Designing a nanobody against a YmaF family protein

How does a binder grip a set of β-strands where greasy valines and phenylalanines lie among polar groups and positive charges? Covering the hydrophobic side chains sheds water favorably, but any polar group buried with them needs a new partner. That is the problem posed by this site on a YmaF family protein from Bacillales.

Our target sequence: MHVHKFSGVTSYDVGHRHQYVGVTEPAPSGVPHTHRYFTFTSFDDGHRHEIRGVTGPAIPLPGGGHYHEFSGVTTTSGRIPHSHRYSGKTSG

Our starting nanobody: EVQLVESGGGQVETGGSLRLSCQASGSDSDFELMAWFRQRPGKEREFVATIMMDLGDTTYGSSVKGRFTISRDNAKSTVYLQMNSLKPEDTAVYYCYAANYDEDSWGQGTQVTVSS

Here is the predicted structure of the unmutated complex.
């Protein structure tokens, strides 16, 4: 069982964007796997969003270790209801 | 260099309570998220709780929701885990975790033992 840190910035929508950072749920080491994840975005423009999903499969790194890709759409929030897109790679 | 120091672990009877603390020290990095994980004997490490350090939003693992409460004191760079209604299956090493946009860190862990 192991975890990965993930972080990034969302797309620009409704004149702003958010930063985010989180840690994935644990997943089995040494076998094909994915990770579930959840975090809150930064508080910007008077609100925040939730980020939730499942990563892609493990991608090997040169020299050992691995990372996962992730992407999705935040929950809807804000005085004018909206969402943001996000994508990235987890820590190795 | 950041170090996370857990304290408050120990032995308690079923139904009892303990409060864990985790203080960040060393470098001046501000963390955006702090969390608790645990590893029960013979089991894999599992998620317990998170707190966003800016506004205090929290999440909990299903096995502890309603019994455990995570909180923070930003002035002390400290996170707490109040553990109530403890059960033998809560026996584990509890690990503090902290992350910001650039880096993360783990504590060394603190043992909690809940006797029948």
């Amino acid at each position: 069982m192991h975890v990965h840190k993930f972080s990034g910035v969302t797309s620009y929508d409704v004149g702003h964007r958010h930063q985010y950072v989180g840690v994935t749920e644990p997943a089995p080491s040494g076998v094909p796997h994915t990770h579930r994840y959840f975090t809150f975005t930064s508080f910007d423009d008077g609100h925040r969003h939730e980020i939730r999903g499942v990563t892609g499969p493990a991608i090997p790194l040169p020299g050992g270790g691995h990372y996962h890709e992730f992407s999705g759409v935040t929950t809807t929030s804000g005085r004018i209801p909206h969402s943001h897109r996000y994508s990235g790679k987890t820590s190795g | 260099e950041v170090q996370l120091v857990e304290s408050g672990g120990g032995q308690v009877e079923t139904g009892g309570s303990l409060r864990l603390s985790c203080q960040a020290s060393g470098s001046d990095s501000d963390f955006e998220l702090m969390a608790w994980f645990r590893q029960r004997p013979g089991k894999e490490r599992e998620f317990v709780a998170t707190i966003m350090m800016d506004l205090g939003d929290t999440t909990y693992g299903s096995s502890v929701k309603g019994r455990f409460t995570i909180s923070r004191d930003n002035a002390k760079s400290t996170v707490y885990l109040q553990m109530n209604s403890l059960k033998p299956e809560d026996t584990a090493v509890y690990y503090c975790y902290a992350a910001n946009y650039d880096e993360d860190s783990w504590g060394q862990g603190t043992q909690v033992t809940v006797s029948s």

All structures here are computer models, and all outcomes are predicted from them rather than measured. Numbering is sequential along each chain, with no antibody scheme. Each trial makes its swaps on the best design so far, the baseline.

Trial 1. In this model, Met34Arg with Thr58Ala appears to leave the binder far better at binding the target. Position 34, in CDR1, has no steady target contact before or after, and position 58, in CDR2, merely loses a brush with target Phe40. But the nanobody shifts: its Leu33 settles on target Val21 and Val23, and its Phe47 on target Val3, while its Glu32, Glu44 and Met52 lose packing. The new hydrophobic fit may explain the gain, though neither swap can be singled out. Both carry forward.

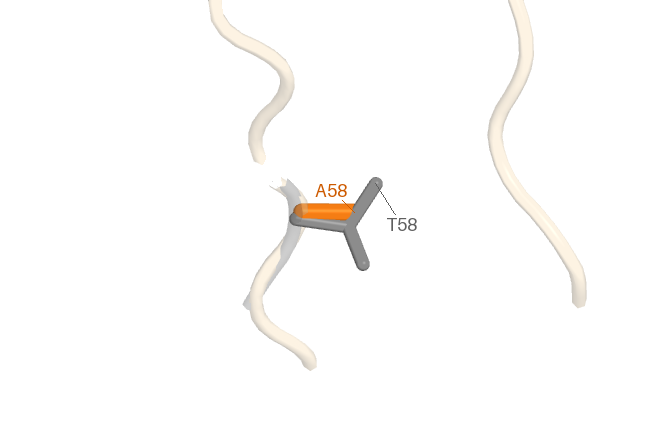
Thr58Ala, with the old binder laid onto the new pose, the old side chain gray and the new orange; target residues, blue in close-ups, are too distant to appear. In every panel, a dashed line is a polar contact in that particular model; the text follows the consensus of the predictions, so the two can differ.

Trial 2. The Glu32Pro, Thr50Val and Glu103Arg variant is predicted to be better able to bind. Pro32 in CDR1 now grazes target Val21, while position 50 in CDR2 eases away from target Val23. In CDR3, position 103 and Asn100 lose backbone hydrogen bonds to target Lys5. These thinner contacts do not explain the improvement. All three swaps join the baseline.

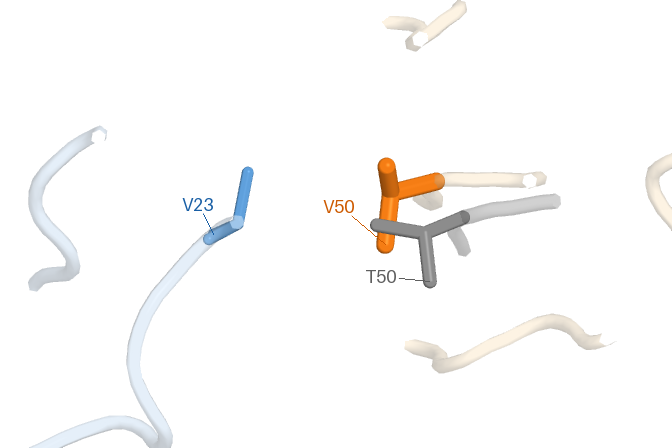
Thr50Val beside target Val23.

Trial 3. With Leu33Met, Asp54Leu and Ala99Pro, binding is expected to fall sharply. The pose shifts, and Met33 holds target Gly22 and Val23 but loses Val21. Leu54 in CDR2 trades a salt bridge to target Arg48 for packing against Arg48 and Phe40. Pro99 in CDR3 makes only light contact, and nearby Tyr101 loses its backbone hydrogen bond to target Ser7. The lost polar pairings plausibly outweigh the new packing.

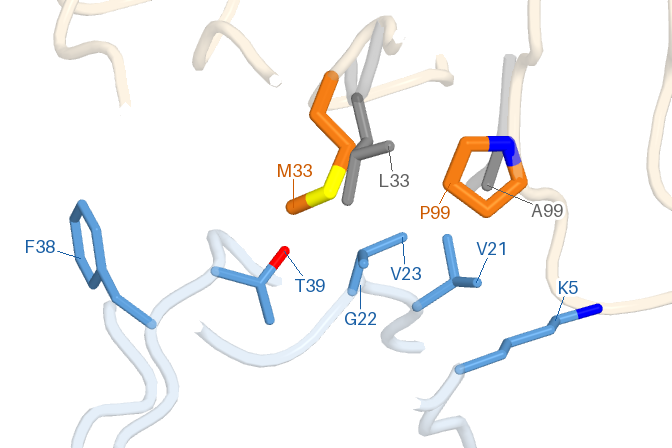
Leu33Met and Ala99Pro near target Lys5, Val21, Gly22 and Val23, with the old binder laid onto the new pose.

Trial 4. Against the target, the Leu33Gly and Ala99Phe form is predicted to perform far worse than the baseline. No reliable pose emerges, so we reason from the old contacts. Glycine removes the side chain covering target Val21, Gly22 and Val23, and phenylalanine may crowd the spot where alanine skims target Lys5 and Val21.

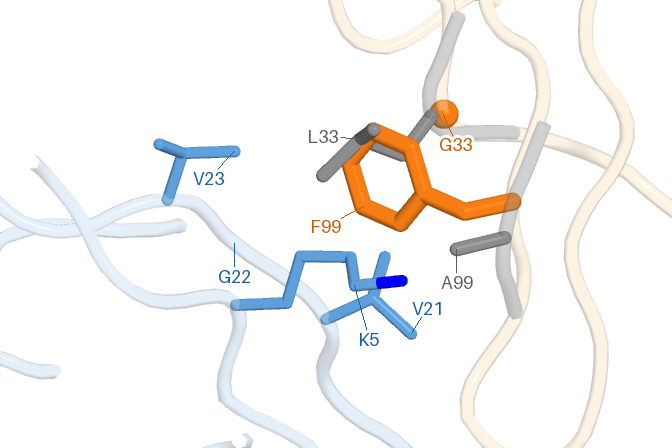
Leu33Gly and Ala99Phe with target Lys5, Val21, Gly22 and Val23.

Trial 5. Leu33Phe with Tyr101Met appears, in the model, to make a much poorer binder. Its placement is uncertain. In the baseline, Tyr101 lies against target Gly8, Val9 and Gln19, so both swaps alter well-packed positions. A rigid ring at 33 may fit the target's valines less well than leucine, but this pair cannot assign blame.

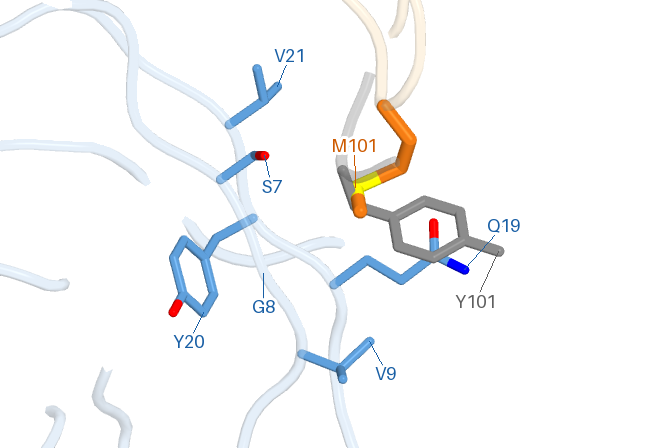
Tyr101Met with target Ser7 to Val9 and Gln19 to Val21.

Trial 6. The Leu55Gly, Asn100Leu and Arg103Gln variant is predicted to be far less able to bind. The model finds no convincing arrangement. The old Asn100 and Arg103 only brush the target, whereas Leu55 in CDR2 rests on target Phe40 and Arg48. Losing that hydrophobic cover is a reasonable suspect.

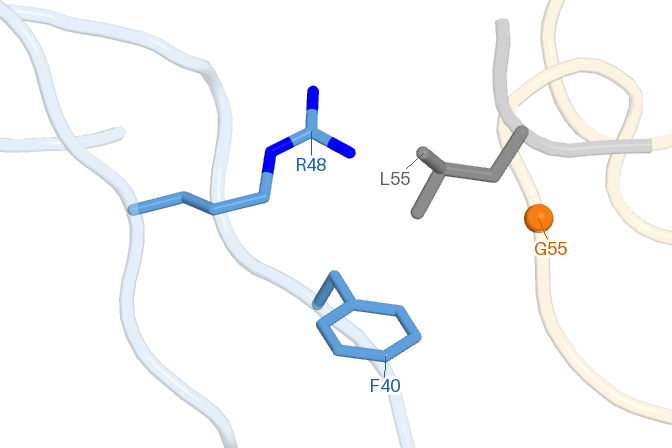
Leu55Gly beside target Phe40 and Arg48.

Trial 7. Once Val50Phe, Tyr97Phe and Asn100Leu are made, binding is expected to drop far below the baseline. All three original residues touch lightly: Val50 at target Val23, Tyr97 in CDR3 at target Lys5, and Asn100 at target Lys5, Ser7 and Val21. Added bulk or lost polar groups could matter, but without a trustworthy pose we cannot tell.

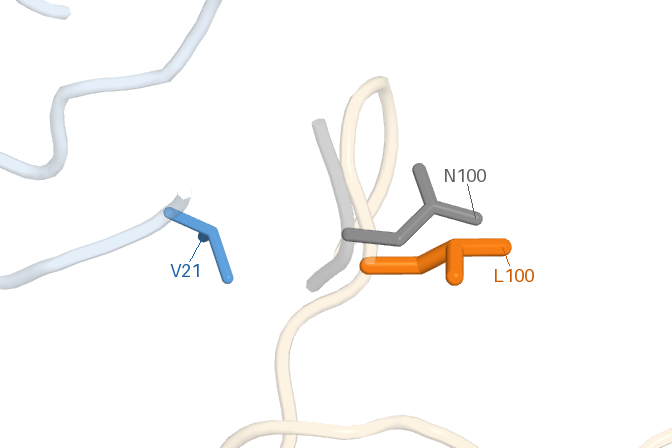
Asn100Leu beside target Val21.

Trial 8. The Arg103Ser and Asp104Asn form performs far worse than the baseline in the prediction. Position 103 grazes target Lys5 either way. Asp104 in CDR3, however, forms a salt bridge with that lysine, which neutral asparagine hardly contacts. Binder Asn100 regains its backbone hydrogen bond to the same lysine, apparently too little to replace the charge pair.

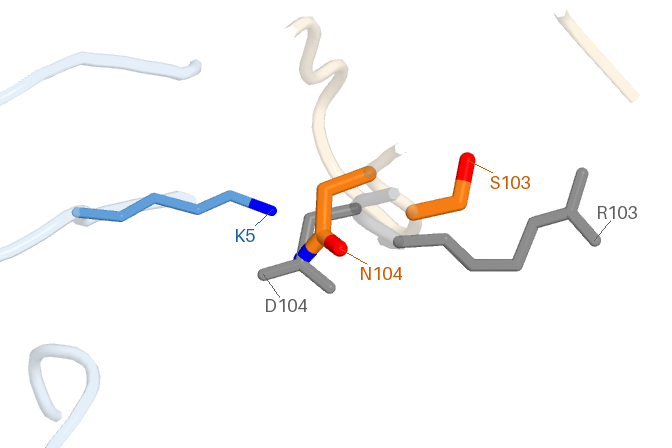
Arg103Ser and Asp104Asn beside target Lys5.

Trial 9. In this model, Leu33Phe, Met52Leu and Tyr101Ala appear to leave the nanobody much worse at binding. There is no dependable pose. The old Met52, in CDR2, only skims target Val21 and Thr39, so the likelier causes are the ring at 33 and the loss of side-chain bulk at 101.

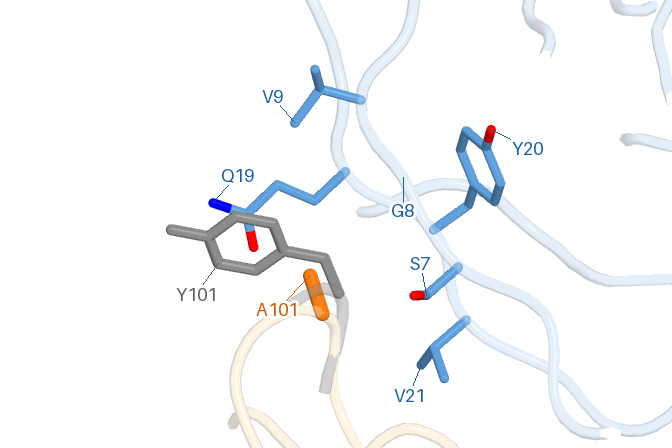
Tyr101Ala with target Ser7 to Val9 and Gln19 to Val21.

Trial 10. The Leu55Phe and Tyr101Met variant is predicted to be about as able to bind as the baseline. Phe55 stays on target Arg48 and exchanges Phe40 for Phe43. Met101 keeps both the backbone hydrogen bond to target Ser7 and the packing against Gly8, Val9 and Gln19. So a ring at 101 seems dispensable here, which points suspicion in trial 5 toward Leu33Phe. With no clear gain, the baseline stays.

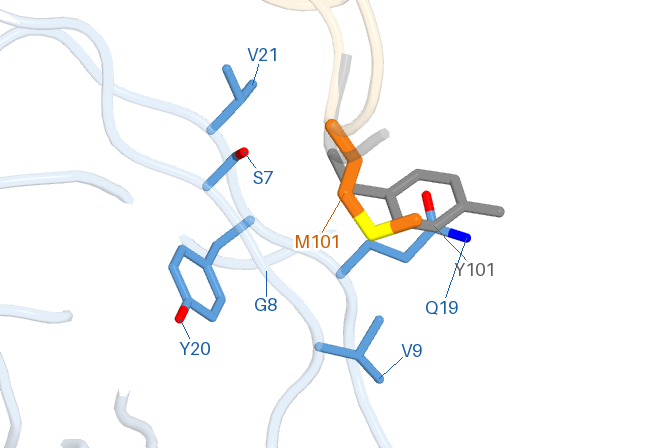
Tyr101Met among target Ser7, Gly8, Val9 and Gln19.

Trial 11. With Leu55Tyr and Tyr97Glu, binding is expected to decrease greatly. Yet Tyr55 hydrogen-bonds to target Thr39 and the backbone of Phe40, and Glu97 forms a salt bridge with target Lys5. Meanwhile, position 55 leaves target Arg48, and framework Phe37 loses target Val3. Perhaps the new polar bonds fail to repay the lost packing and the cost of shedding water.

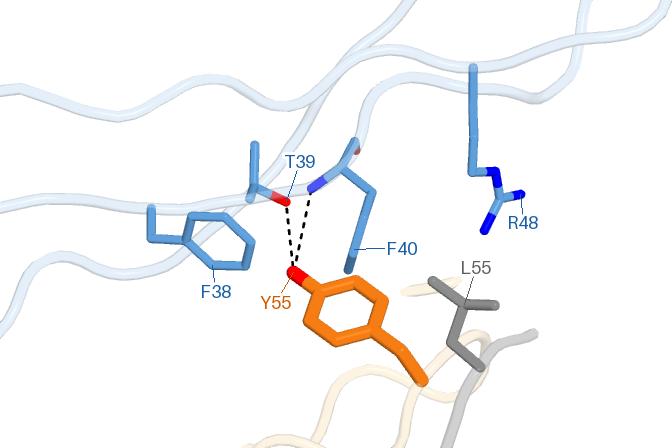
Leu55Tyr with target Phe38, Thr39, Phe40 and Arg48.

Trial 12. Against the target, the Pro32Val and Tyr101Arg form is computed to perform far worse. Val32 grazes target Val21, as proline does. Arg101 keeps the backbone bond to target Ser7 and the packing on Gly8 and Val9, but loses Gln19. A positive charge near target Lys5 may be unwelcome, and removing proline may loosen CDR1.

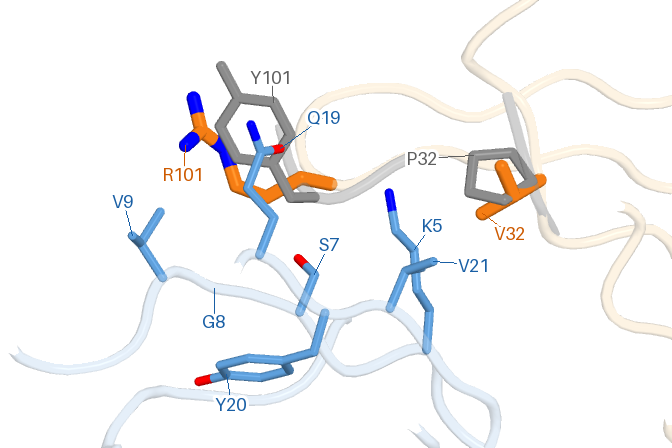
Tyr101Arg and Pro32Val with target Lys5, Ser7 to Val9 and Gln19 to Val21.

Trial 13. Ala99Val with Arg103Asp appears to weaken modelled binding severely. Both original residues sit lightly against target Lys5, and the variant cannot be placed with confidence. An acid near that lysine sounds attractive, but it might disturb the loop, or branched valine might need more room than position 99 offers.

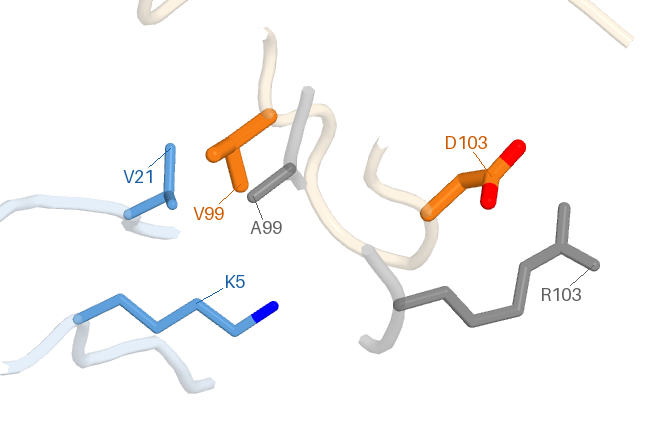
Ala99Val and Arg103Asp near target Lys5 and Val21.

Trial 14. The Tyr101Gly and Asp104Arg variant is predicted to be much less able to bind. Its pose is unresolved, but chemistry suggests two costs. Glycine strips away the side chain lying across the target's strands, and arginine puts a like charge where target Lys5 has its acidic partner.

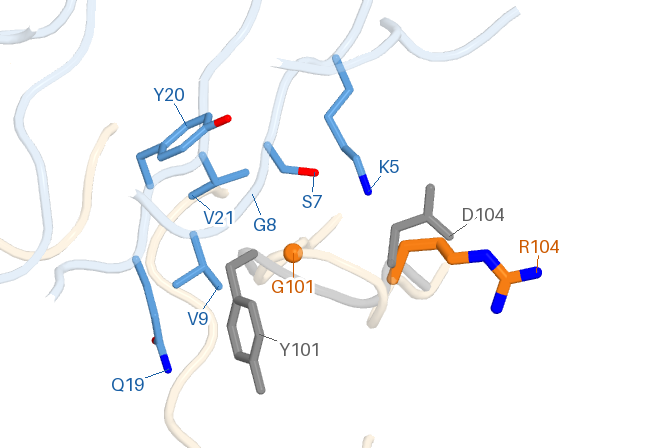
Tyr101Gly and Asp104Arg, laid onto the baseline pose, near target Lys5, Ser7 to Val9 and Gln19 to Val21.

Trial 15. Once Val50Gln, Met52Val and Ala99Tyr are introduced, binding is expected to fall steeply. Again the model settles on no firm pose. The original residues make only glancing contacts around target Val21 and Val23. Crowding at binder position 99 would fit the earlier results there, though the CDR2 swaps may contribute.

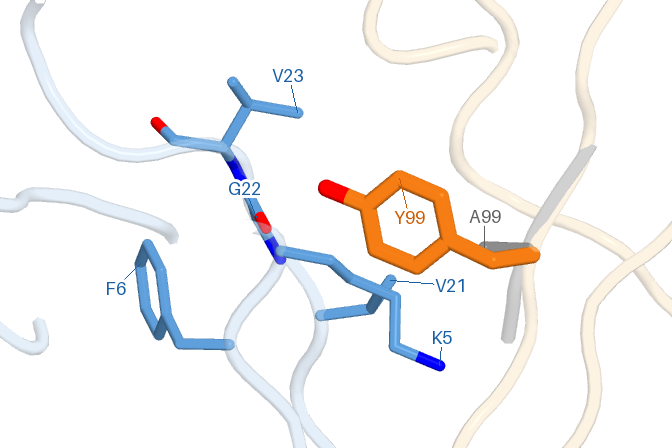
Ala99Tyr, laid onto the baseline pose, with target Lys5, Phe6 and Val21 to Val23.

Trial 16. The Met52Gln and Asn100Asp form is predicted to perform far worse than the baseline. Light contacts become hydrogen bonds: Gln52 reaches target Thr39 and the backbone of Val21, and the Asp100 backbone bonds to target Lys5. But binder Leu33 loses its packing on target Val23, suggesting that the added bonds come at the expense of hydrophobic fit.

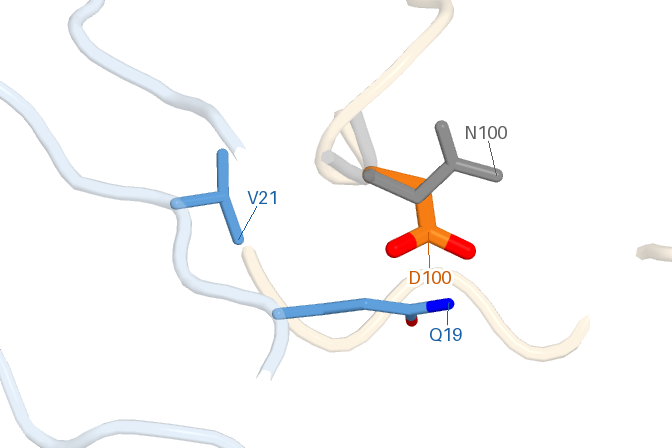
Asn100Asp near target Gln19 and Val21.

The best design overall comes from trial 2 and carries Glu32Pro, Met34Arg, Thr50Val, Thr58Ala and Glu103Arg. It is predicted to bind far better than the start, with a confidently modelled interface. None of these swaps supplies a main contact, so they may act through loop shape and positioning.

Its sequence: EVQLVESGGGQVETGGSLRLSCQASGSDSDFPLRAWFRQRPGKEREFVAVIMMDLGDATYGSSVKGRFTISRDNAKSTVYLQMNSLKPEDTAVYYCYAANYDRDSWGQGTQVTVSS

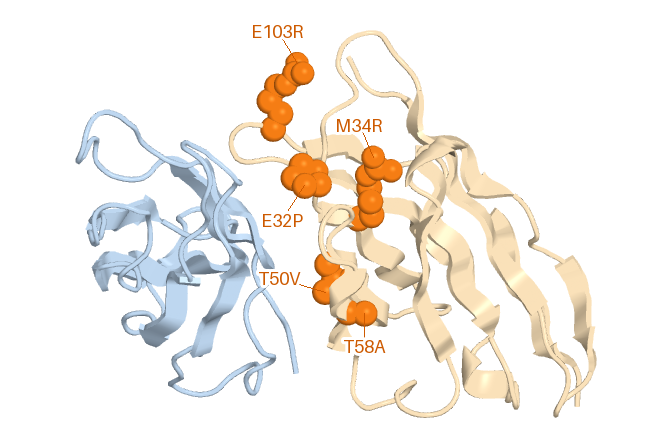
The final complex, with the target pale blue, the binder pale orange and side chains that differ from the start as orange spheres.

So what does this target want? The predictions favor hydrophobic cover: binder Leu33 on target Val21, Gly22 and Val23, framework Phe37 and Phe47 on target Val3, and binder Leu55 on target Phe40 and Arg48. They favor a large, uncharged residue at binder position 101, with its backbone bonded to target Ser7; methionine there, paired with phenylalanine at 55, does about as well as tyrosine with leucine. They also favor acids at binder positions 54 and 104, facing target Arg48 and Lys5 respectively.

Because the swaps come in groups, the warnings are inferences. The predictions disfavor replacing the binder's Leu33, enlarging its Ala99, stripping the side chain at 55 or 101, making 101 positive, removing either acid, and trading established packing for extra hydrogen bonds.